Scientist: The target is serine-threonine kinase receptor-associated protein, and the site is a patch of loops and neighbouring strands. The binder is a nanobody.

Target sequence: ARLTIDLIAGHSSAIKKSLWCNDDSQILSAAEDKTVRLWDSRSMEEVKTLTFDTSVSSMEYLADGETLVITYGKTIAFYNALSLDLIKTVEAPAPINSASLHPEKDFFVAGGDDFKLYKFDYSTKEELESYKGHFGPVHCVRFSPDGELYASGSEDGTLRLWQTAVGKTYGLWKCVLPEDLGTENSEQLYSSTPEIKA

Starting nanobody: QVQLVESGGGLVQAGGSLRLSCAASGFTVSTSSMGWYRQAPGKQRELVAAIMDDGDLIYADFVKGRFTISRGNAKNTVYLQMNSLSVEDTAVYYCATYMQPSPSEKPQFYWGQGTQVTVSS

Modelled complex:
Amino acid sequence: ARLTIDLIAGHSSAIKKSLWCNDDSQILSAAEDKTVRLWDSRSMEEVKTLTFDTSVSSMEYLADGETLVITYGKTIAFYNALSLDLIKTVEAPAPINSASLHPEKDFFVAGGDDFKLYKFDYSTKEELESYKGHFGPVHCVRFSPDGELYASGSEDGTLRLWQTAVGKTYGLWKCVLPEDLGTENSEQLYSSTPEIKA
Amino acid sequence: QVQLVESGGGLVQAGGSLRLSCAASGFTVSTSSMGWYRQAPGKQRELVAAIMDDGDLIYADFVKGRFTISRGNAKNTVYLQMNSLSVEDTAVYYCATYMQPSPSEKPQFYWGQGTQVTVSS
């Protein structure tokens, strides 16, 4: 028996990311050739190619199968996951390494090279908040499947867990916010900060 | 060339205090994010405290208000004041910064050689 069943060759440089999509009928791949390519999993033929001006830093395929999130440079781009037609783009203040769209598609979070997490309104594209707490670039962010929390991982060696909406969940996880330090929440009052301890 | 030199470690009784210093050269501390890490024997290196370029402070949960990070901008130095020390604080303490030292180099962490802190009961 073979350890592999097929080979897809179509990228001209290192493939950094891949994922299954569209009910496992297709594969997305992202490579250092500045492309994202869609492959039919049965025929192994390239269905579509997206070309970017820089290497893609992350991809997220939402569980409902409708939206693909791609980050590159300072750009967070949203695509229809079936057609790969562009829906919208949002520009962040600094290069972004990862972004995640809330399952209800009302806002998204992003993190990158300035150590910060950003929260943007999906409809208006406006930055709602930015959060500090990492001592190094943020490399990955993802919402939990139910959308109640999101996680961030950083070059600083920490993984942090953030509440999506303060006070909407039963409050087990609350990130320290600049206004919390100055108004209501102090380090002594901030006992619910989600951190993964070594 | 970026250099970080820690000092101020040593042996201290439980409940005691130490002040660690990190003298920096090759860049300006007052406009940089600076951090302290520690590594106990057999454990992974972990973030203790950081002071961000805008002055915001980050502390690990285990600090519990006992440590204070600060800058001495005139001396291009970062400090870690450590109070109420316990045996669990025994580790090598490292100063760190994340930066791009030249346009031809990628950003990375720069580390000092570390200073040993030993807390006896």
């Amino acid at each position: 028996a073979r350890l592999t069943i097929d080979l897809i060759a179509g990228h001209s440089s290192a493939i950094k990311k891949s994922l299954w999509c569209n009910d496992d009928s297709q594969i997305l791949s992202a490579a250092e050739d500045k492309t994202v390519r869609l492959w039919d999993s049965r025929s192994m033929e390239e269905v579509k190619t997206l070309t970017f001006d820089t290497s893609v830093s992350s991809m997220e395929y939402l569980a409902d199968g409708e939206t693909l999130v791609i980050t590159y440079g300072k750009t967070i781009a949203f695509y229809n996951a079936l057609s790969l037609d562009l829906i919208k783009t949002v520009e962040a203040p600094a290069p972004i390494n990862s972004a995640s769209l809330h399952p209800e598609k009302d806002f998204f979070v992003a993190g990158g090279d300035d150590f910060k997490l950003y929260k943007f309104d999906y409809s208006t594209k406006e930055e709602l908040e930015s959060y500090k707490g990492h001592f190094g670039p943020v490399h990955c962010v993802r919402f939990s499947p139910d959308g109640e929390l999101y996680a961030s991982g950083s070059e600083d060696g920490t993984l942090r867990l953030w509440q999506t909406a303060v006070g909407k969940t039963y409050g087990l996880w609350k990130c320290v916010l600049p206004e919390d330090l100055g108004t209501e929440n102090s380090e002594q009052l901030y006992s619910s900060t989600p951190e993964i301890k070594a | 060339q970026v250099q970080l030199v820690e000092s101020g470690g040593g042996l201290v009784q439980a409940g005691g205090s130490l002040r660690l210093s990190c003298a920096a050269s090759g860049f300006t501390v007052s406009t940089s994010s600076m951090g302290w890490y520690r590594q106990a024997p057999g454990k992974q290196r972990e973030l203790v405290a950081a002071i961000m370029d805008d002055g915001d402070l980050i502390y690990a949960d285990f600090v519990k208000g006992r440590f204070t990070i600060s800058r001495g901008n005139a001396k291009n130095t970062v400090y870690l004041q450590m109070n109420s020390l316990s045996v669990e604080d025994t580790a090598v303490y490292y100063c760190a910064t994340y930066m791009q030292p030249s346009p031809s180099e990628k950003p990375q962490f720069y580390w000092g050689q570390g200073t040993q802190v030993t807390v006896s009961s």

Numbering runs sequentially along each chain, not by an antibody scheme. How do the two meet?

Colleague: The structures and binding effects, however plausible, are computed rather than measured. The target's loops supply G133 through P137, E155 and D156, and its strands supply F115, K132, T158 and R160. Binder residues S33, Y37, L47, A50, M52 and F109 surround target F135. Binder D54 and D56 form salt bridges with target K132.

Scientist: With that nanobody as the parent, what do D54Y and D56E in CDR2 do alongside Y98F in CDR3?

Colleague: Computed binding goes down sharply. In the parent, both aspartates pair with target K132, and Y98 rests against target F115, P137 and E155. The mutations remove one charge, extend another and delete a hydroxyl. The mutant cannot be placed reliably, so which change matters is unclear. The parent stays.

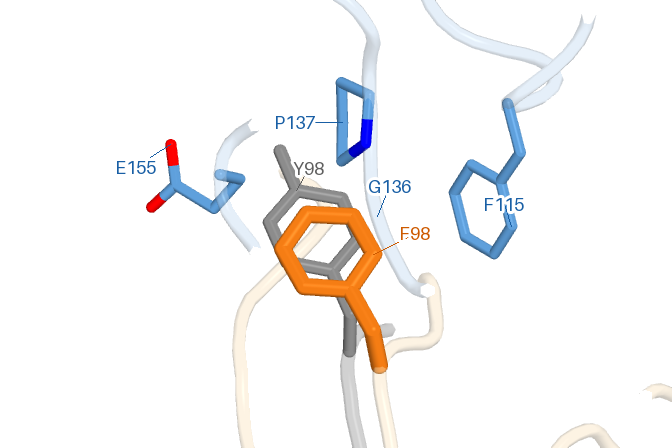
Binder Y98F near target F115, P137 and E155, with the old side chain gray, the new one orange and target residues blue. Each close-up shows one of several predicted models, with close polar atoms joined by dashes; some don't hold up in repeat predictions, and the text doesn't count them.

Scientist: What about S33Y alone, in CDR1?

Colleague: Predicted affinity falls steeply, and the mutation is dropped. The small serine sits against target F135, whereas the tyrosine mutant has no dependable binding arrangement. There is probably too little room here for a ring.

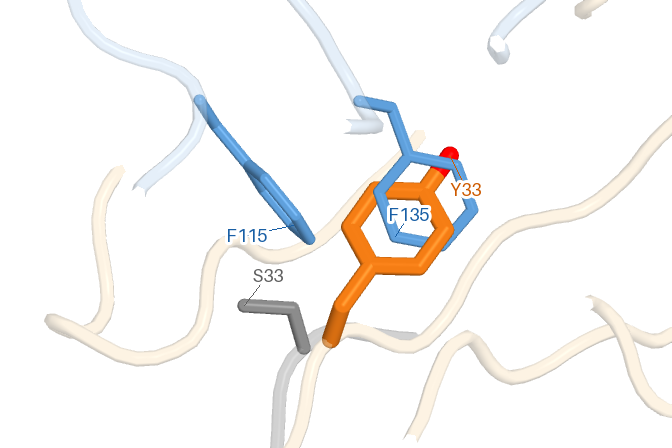
Binder S33Y overlaid on the parent's pose, with target F115 and F135.

Scientist: And F109Y, in CDR3?

Colleague: Predicted binding is improved, and this mutant becomes the parent. The phenylalanine lies against target F135, E155 and D156. Tyrosine keeps the packing with F135 and E155 and adds hydrogen bonds to the target backbone at F135 and D156. Its hydroxyl appears to find polar partners without sacrificing the ring's fit.

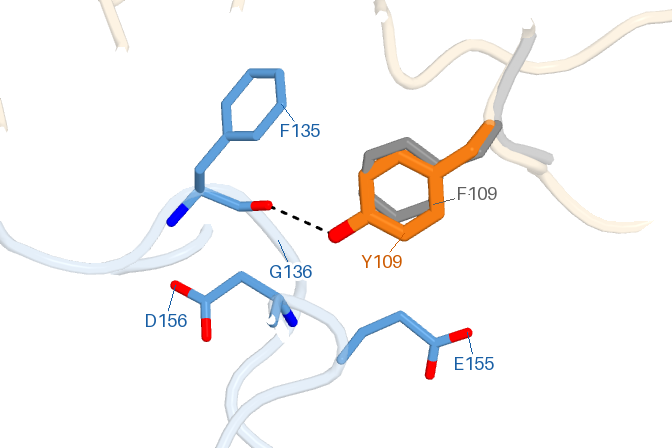
Binder F109Y near target F135, E155 and D156, with the old binder overlaid on the new pose.

Scientist: How do S33M and M34Y in CDR1 fare with A50L in CDR2?

Colleague: That mutant is predicted to bind far more weakly and is set aside. Binder S33 and A50 flank target F135, while binder M34 only grazes it. Enlarging all three may crowd the space for that ring, though there is no trustworthy structure to confirm it.

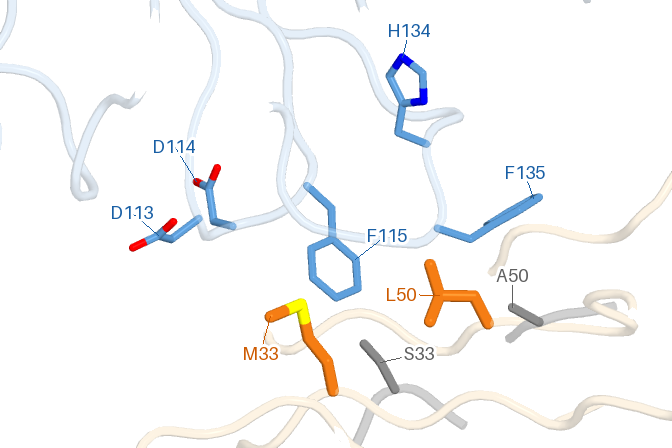
Binder S33M and A50L with target F115, H134 and F135.

Scientist: What happens with I58L, in CDR2?

Colleague: Predicted binding is essentially unchanged, so the parent keeps isoleucine. Both side chains lie along target G133, H134 and F135, as suits hydrophobic residues of equal size. Elsewhere, binder D54 loses its salt bridge to target K132 at no evident net cost.

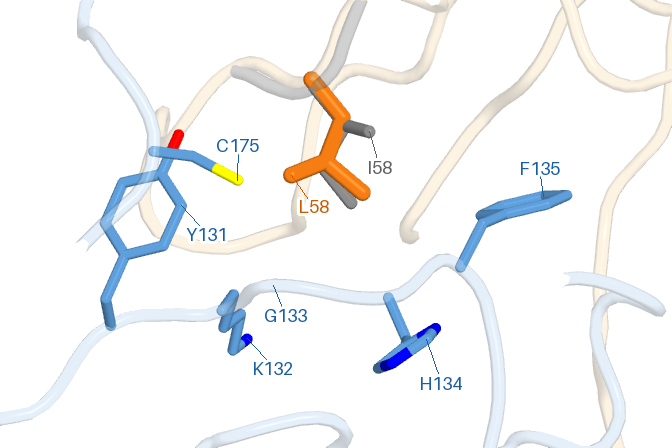
Binder I58L near target G133, H134 and F135, with the old binder overlaid on the new pose.

Scientist: And D56E in CDR2 together with T97A in CDR3?

Colleague: Computed binding goes down, and neither is kept. Either acid at binder position 56 only brushes target K132. Binder T97 has a faint contact with target F135 that alanine does not maintain, although binder A96 now meets that ring. These small differences do not clearly explain the decline.

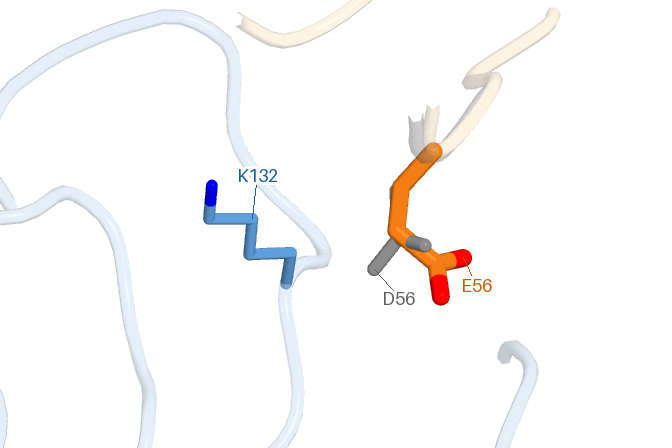
Binder D56E near target K132, with the old binder overlaid on the new pose.

Scientist: What does A96Y do, at the base of CDR3?

Colleague: Predicted binding is greatly reduced, so alanine stays. It lies just within reach of target F135, and with tyrosine no convincing complex emerges. The larger residue may obstruct the target's ring or disturb the base of the binder's loop.

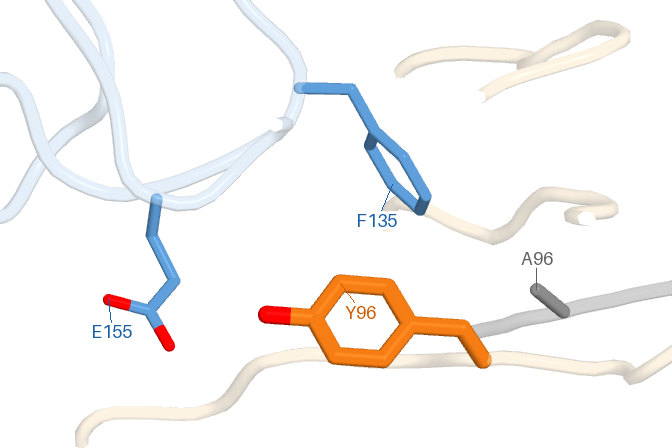
Binder A96Y with target F135 and E155.

Scientist: Suppose CDR3 takes T97L, Y98L and Y109A together.

Colleague: Predicted affinity falls a long way, and the parent stands. In it, T97 is marginal to target F135, Y98 covers target F115 and P137, and Y109 hydrogen-bonds to the target backbone. The mutant's placement is uncertain. Losing both aromatic rings is a plausible cause, but the mutations cannot be separated.

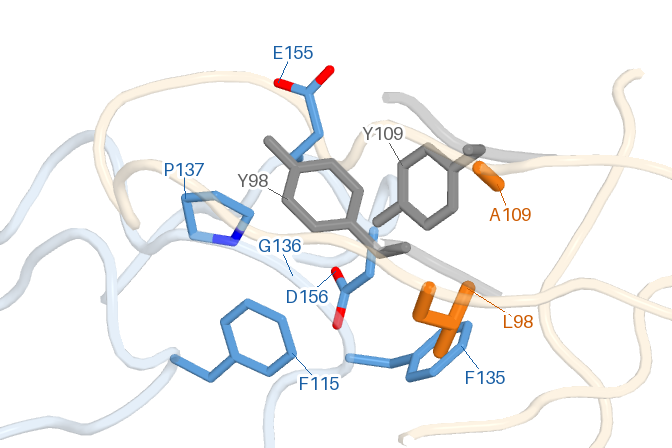
Binder Y109A and Y98L overlaid on the parent's pose, with target F115, F135, P137 and D156.

Scientist: How about S33D in CDR1 with I58L in CDR2?

Colleague: This mutant is predicted to bind more tightly and becomes the parent. Aspartate keeps serine's contact with target F135, reaches target F115 and forms a salt bridge with target K132. Leucine touches the same residues as isoleucine. The binder shifts, bringing its A96 against F135 and separating its D54 from K132. Since I58L alone is neutral, S33D probably drives the gain by placing a compact acid near the lysine.

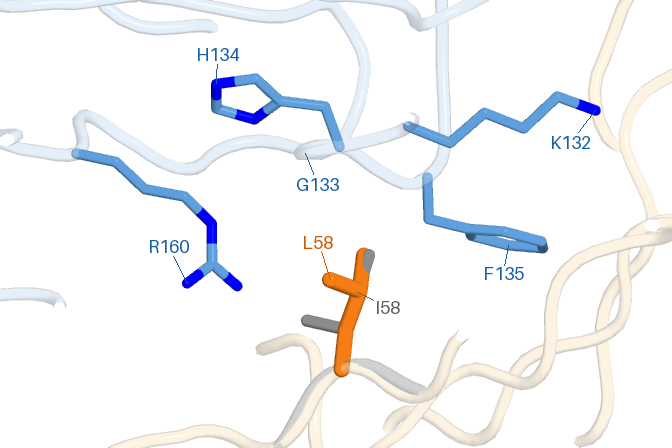
Binder I58L near target G133, H134 and F135, with the old binder overlaid on the new pose.

Scientist: What comes of D54K and Y59A in CDR2, plus Y98N in CDR3?

Colleague: Computed binding goes down heavily, and all three are discarded. Binder D54 and Y59 only skim target K132 and R160, respectively, while binder Y98 leans on target F115, P137 and E155. No reliable new contacts can be read. Losing that ring could hurt, as could putting a positive charge near K132.

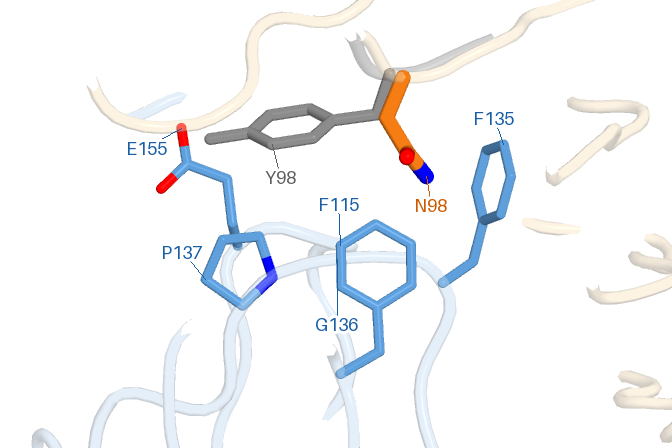
Binder Y98N overlaid on the parent's pose, with target F115, P137 and E155.

Scientist: And M34Y, L58Y and Y98V, one in each CDR?

Colleague: The mutant is predicted to bind much more weakly, leaving the parent in place. Tyrosines replace binder M34, at the fringe of target F135, and binder L58, along target G133 to F135. Valine removes the ring that meets target F115 and P137. Crowding and lost packing are both possible, but the modelled complex is too uncertain to tell.

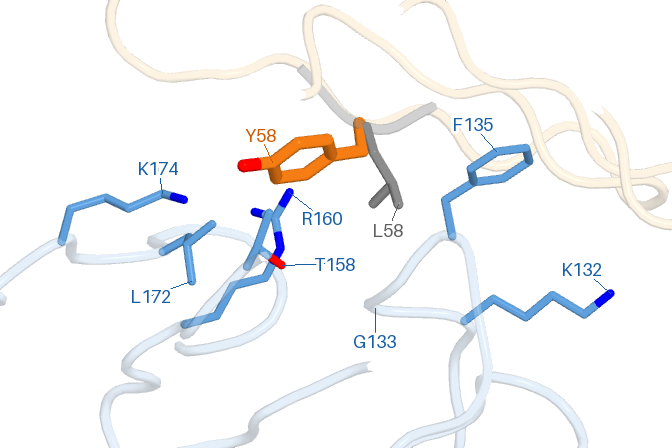
Binder L58Y overlaid on the parent's pose, with target K132, G133, F135 and R160.

Scientist: What about the combination of M34G, L58F and A96L?

Colleague: Predicted binding is severely reduced, so none carries forward. All three parent residues border target F135, M34 only lightly, and the mutant finds no well-defined position. Glycine may loosen the nanobody's fold, while the two larger residues may squeeze the target's loop.

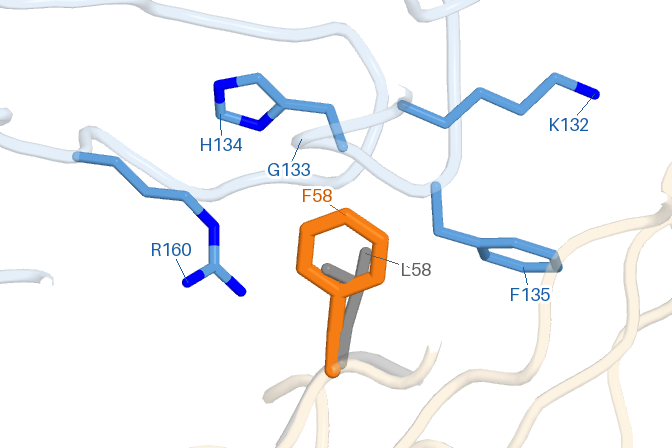
Binder L58F overlaid on the parent's pose, with target G133, H134 and F135.

Scientist: How does L58N in CDR2 do with T97W and Y109N in CDR3?

Colleague: Predicted affinity falls sharply, and the parent is retained. Binder L58 and Y109 both contact target F135, and T97 is at its edge. Asparagines offer less hydrophobic surface and probably cannot reach the target backbone as Y109 does, while tryptophan adds considerable bulk. Without a credible mutant structure, these remain inferences.

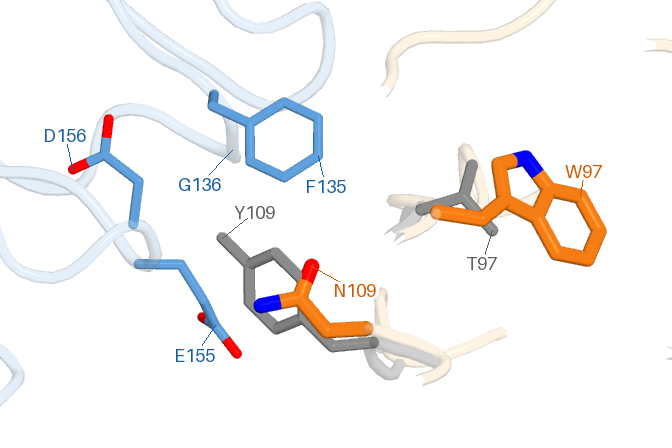
Binder Y109N and T97W overlaid on the parent's pose, with target F135, E155 and D156.

Scientist: What follows from M52Y in CDR2 and Y109K in CDR3?

Colleague: Computed binding goes down, so both are dropped. Binder M52 touches target F115, K132 and F135. Tyrosine instead meets K132 and H134, hydrogen-bonding to the latter's backbone. Lysine at binder position 109 loses the backbone hydrogen bonds and scarcely reaches target E155. As the binder moves, its D54 and D56 take over the K132 pairing from D33, its Y37 loses a hydrogen bond to target D156, and its L47 leaves target T158. The new contacts apparently do not repay the losses.

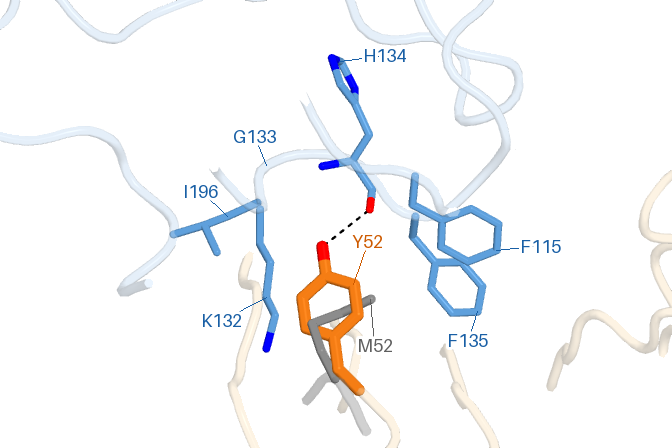
Binder M52Y with target F115, K132, H134 and F135.

Scientist: And M52L and D56T in CDR2, with Q108R in CDR3?

Colleague: Predicted affinity rises, and all three are kept. The binder repositions, and leucine retains methionine's contacts with target K132 and F135 but not F115. Binder T56 only grazes K132, much as aspartate does, and neither residue at binder position 108 touches the target consistently. Leucine may fit more snugly, but the contacts do not explain the gain or single out a mutation.

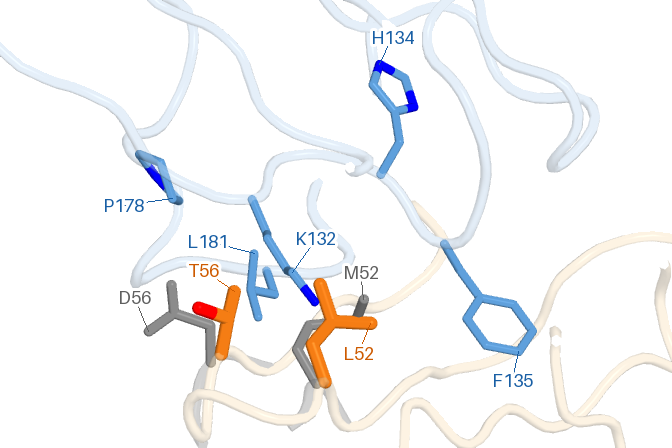
Binder M52L and D56T near target K132, H134 and F135, with the old binder overlaid on the new pose.

Scientist: Which design is best overall?

Colleague: That one, carrying S33D, M52L, D56T, I58L, Q108R and F109Y. It is predicted to bind far more tightly than the starting nanobody, with moderate confidence in the modelled interface.

Final nanobody: QVQLVESGGGLVQAGGSLRLSCAASGFTVSTSDMGWYRQAPGKQRELVAAILDDGTLLYADFVKGRFTISRGNAKNTVYLQMNSLSVEDTAVYYCATYMQPSPSEKPRYYWGQGTQVTVSS

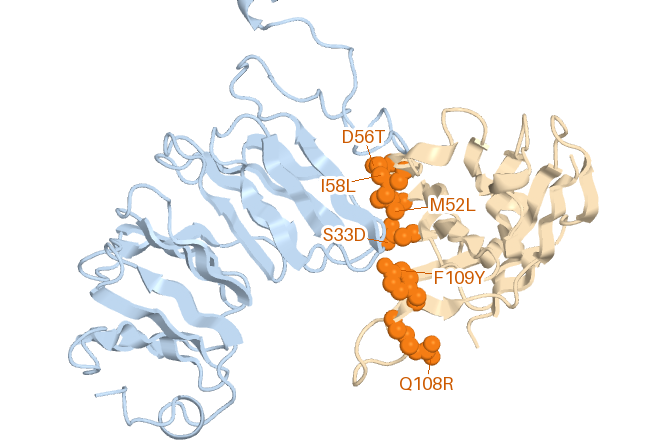
The whole final complex, with the target pale blue, the binder pale orange and side chains that differ from the start as orange spheres.

Scientist: So what does this target want from a binder?

Colleague: The predictions favor a close-fitting pocket around target F135, built from binder Y37, small A50 and A96, and aliphatic residues at 52 and 58. They favor tyrosine at binder position 109, which joins that pocket and, like Y37, hydrogen-bonds to the target backbone. A compact acid at binder position 33 pairs with target K132, as does binder D53 in the final model. Binder Y98 covers target F115 and P137, and binder L47 meets target D156 and T158.

They argue against bulky rings at binder positions 33 and 96, where tyrosine alone greatly reduces predicted binding. Replacing binder M34, Y98 or Y109, or making position 58 aromatic or polar, also looks risky, though that evidence comes only from combined mutations.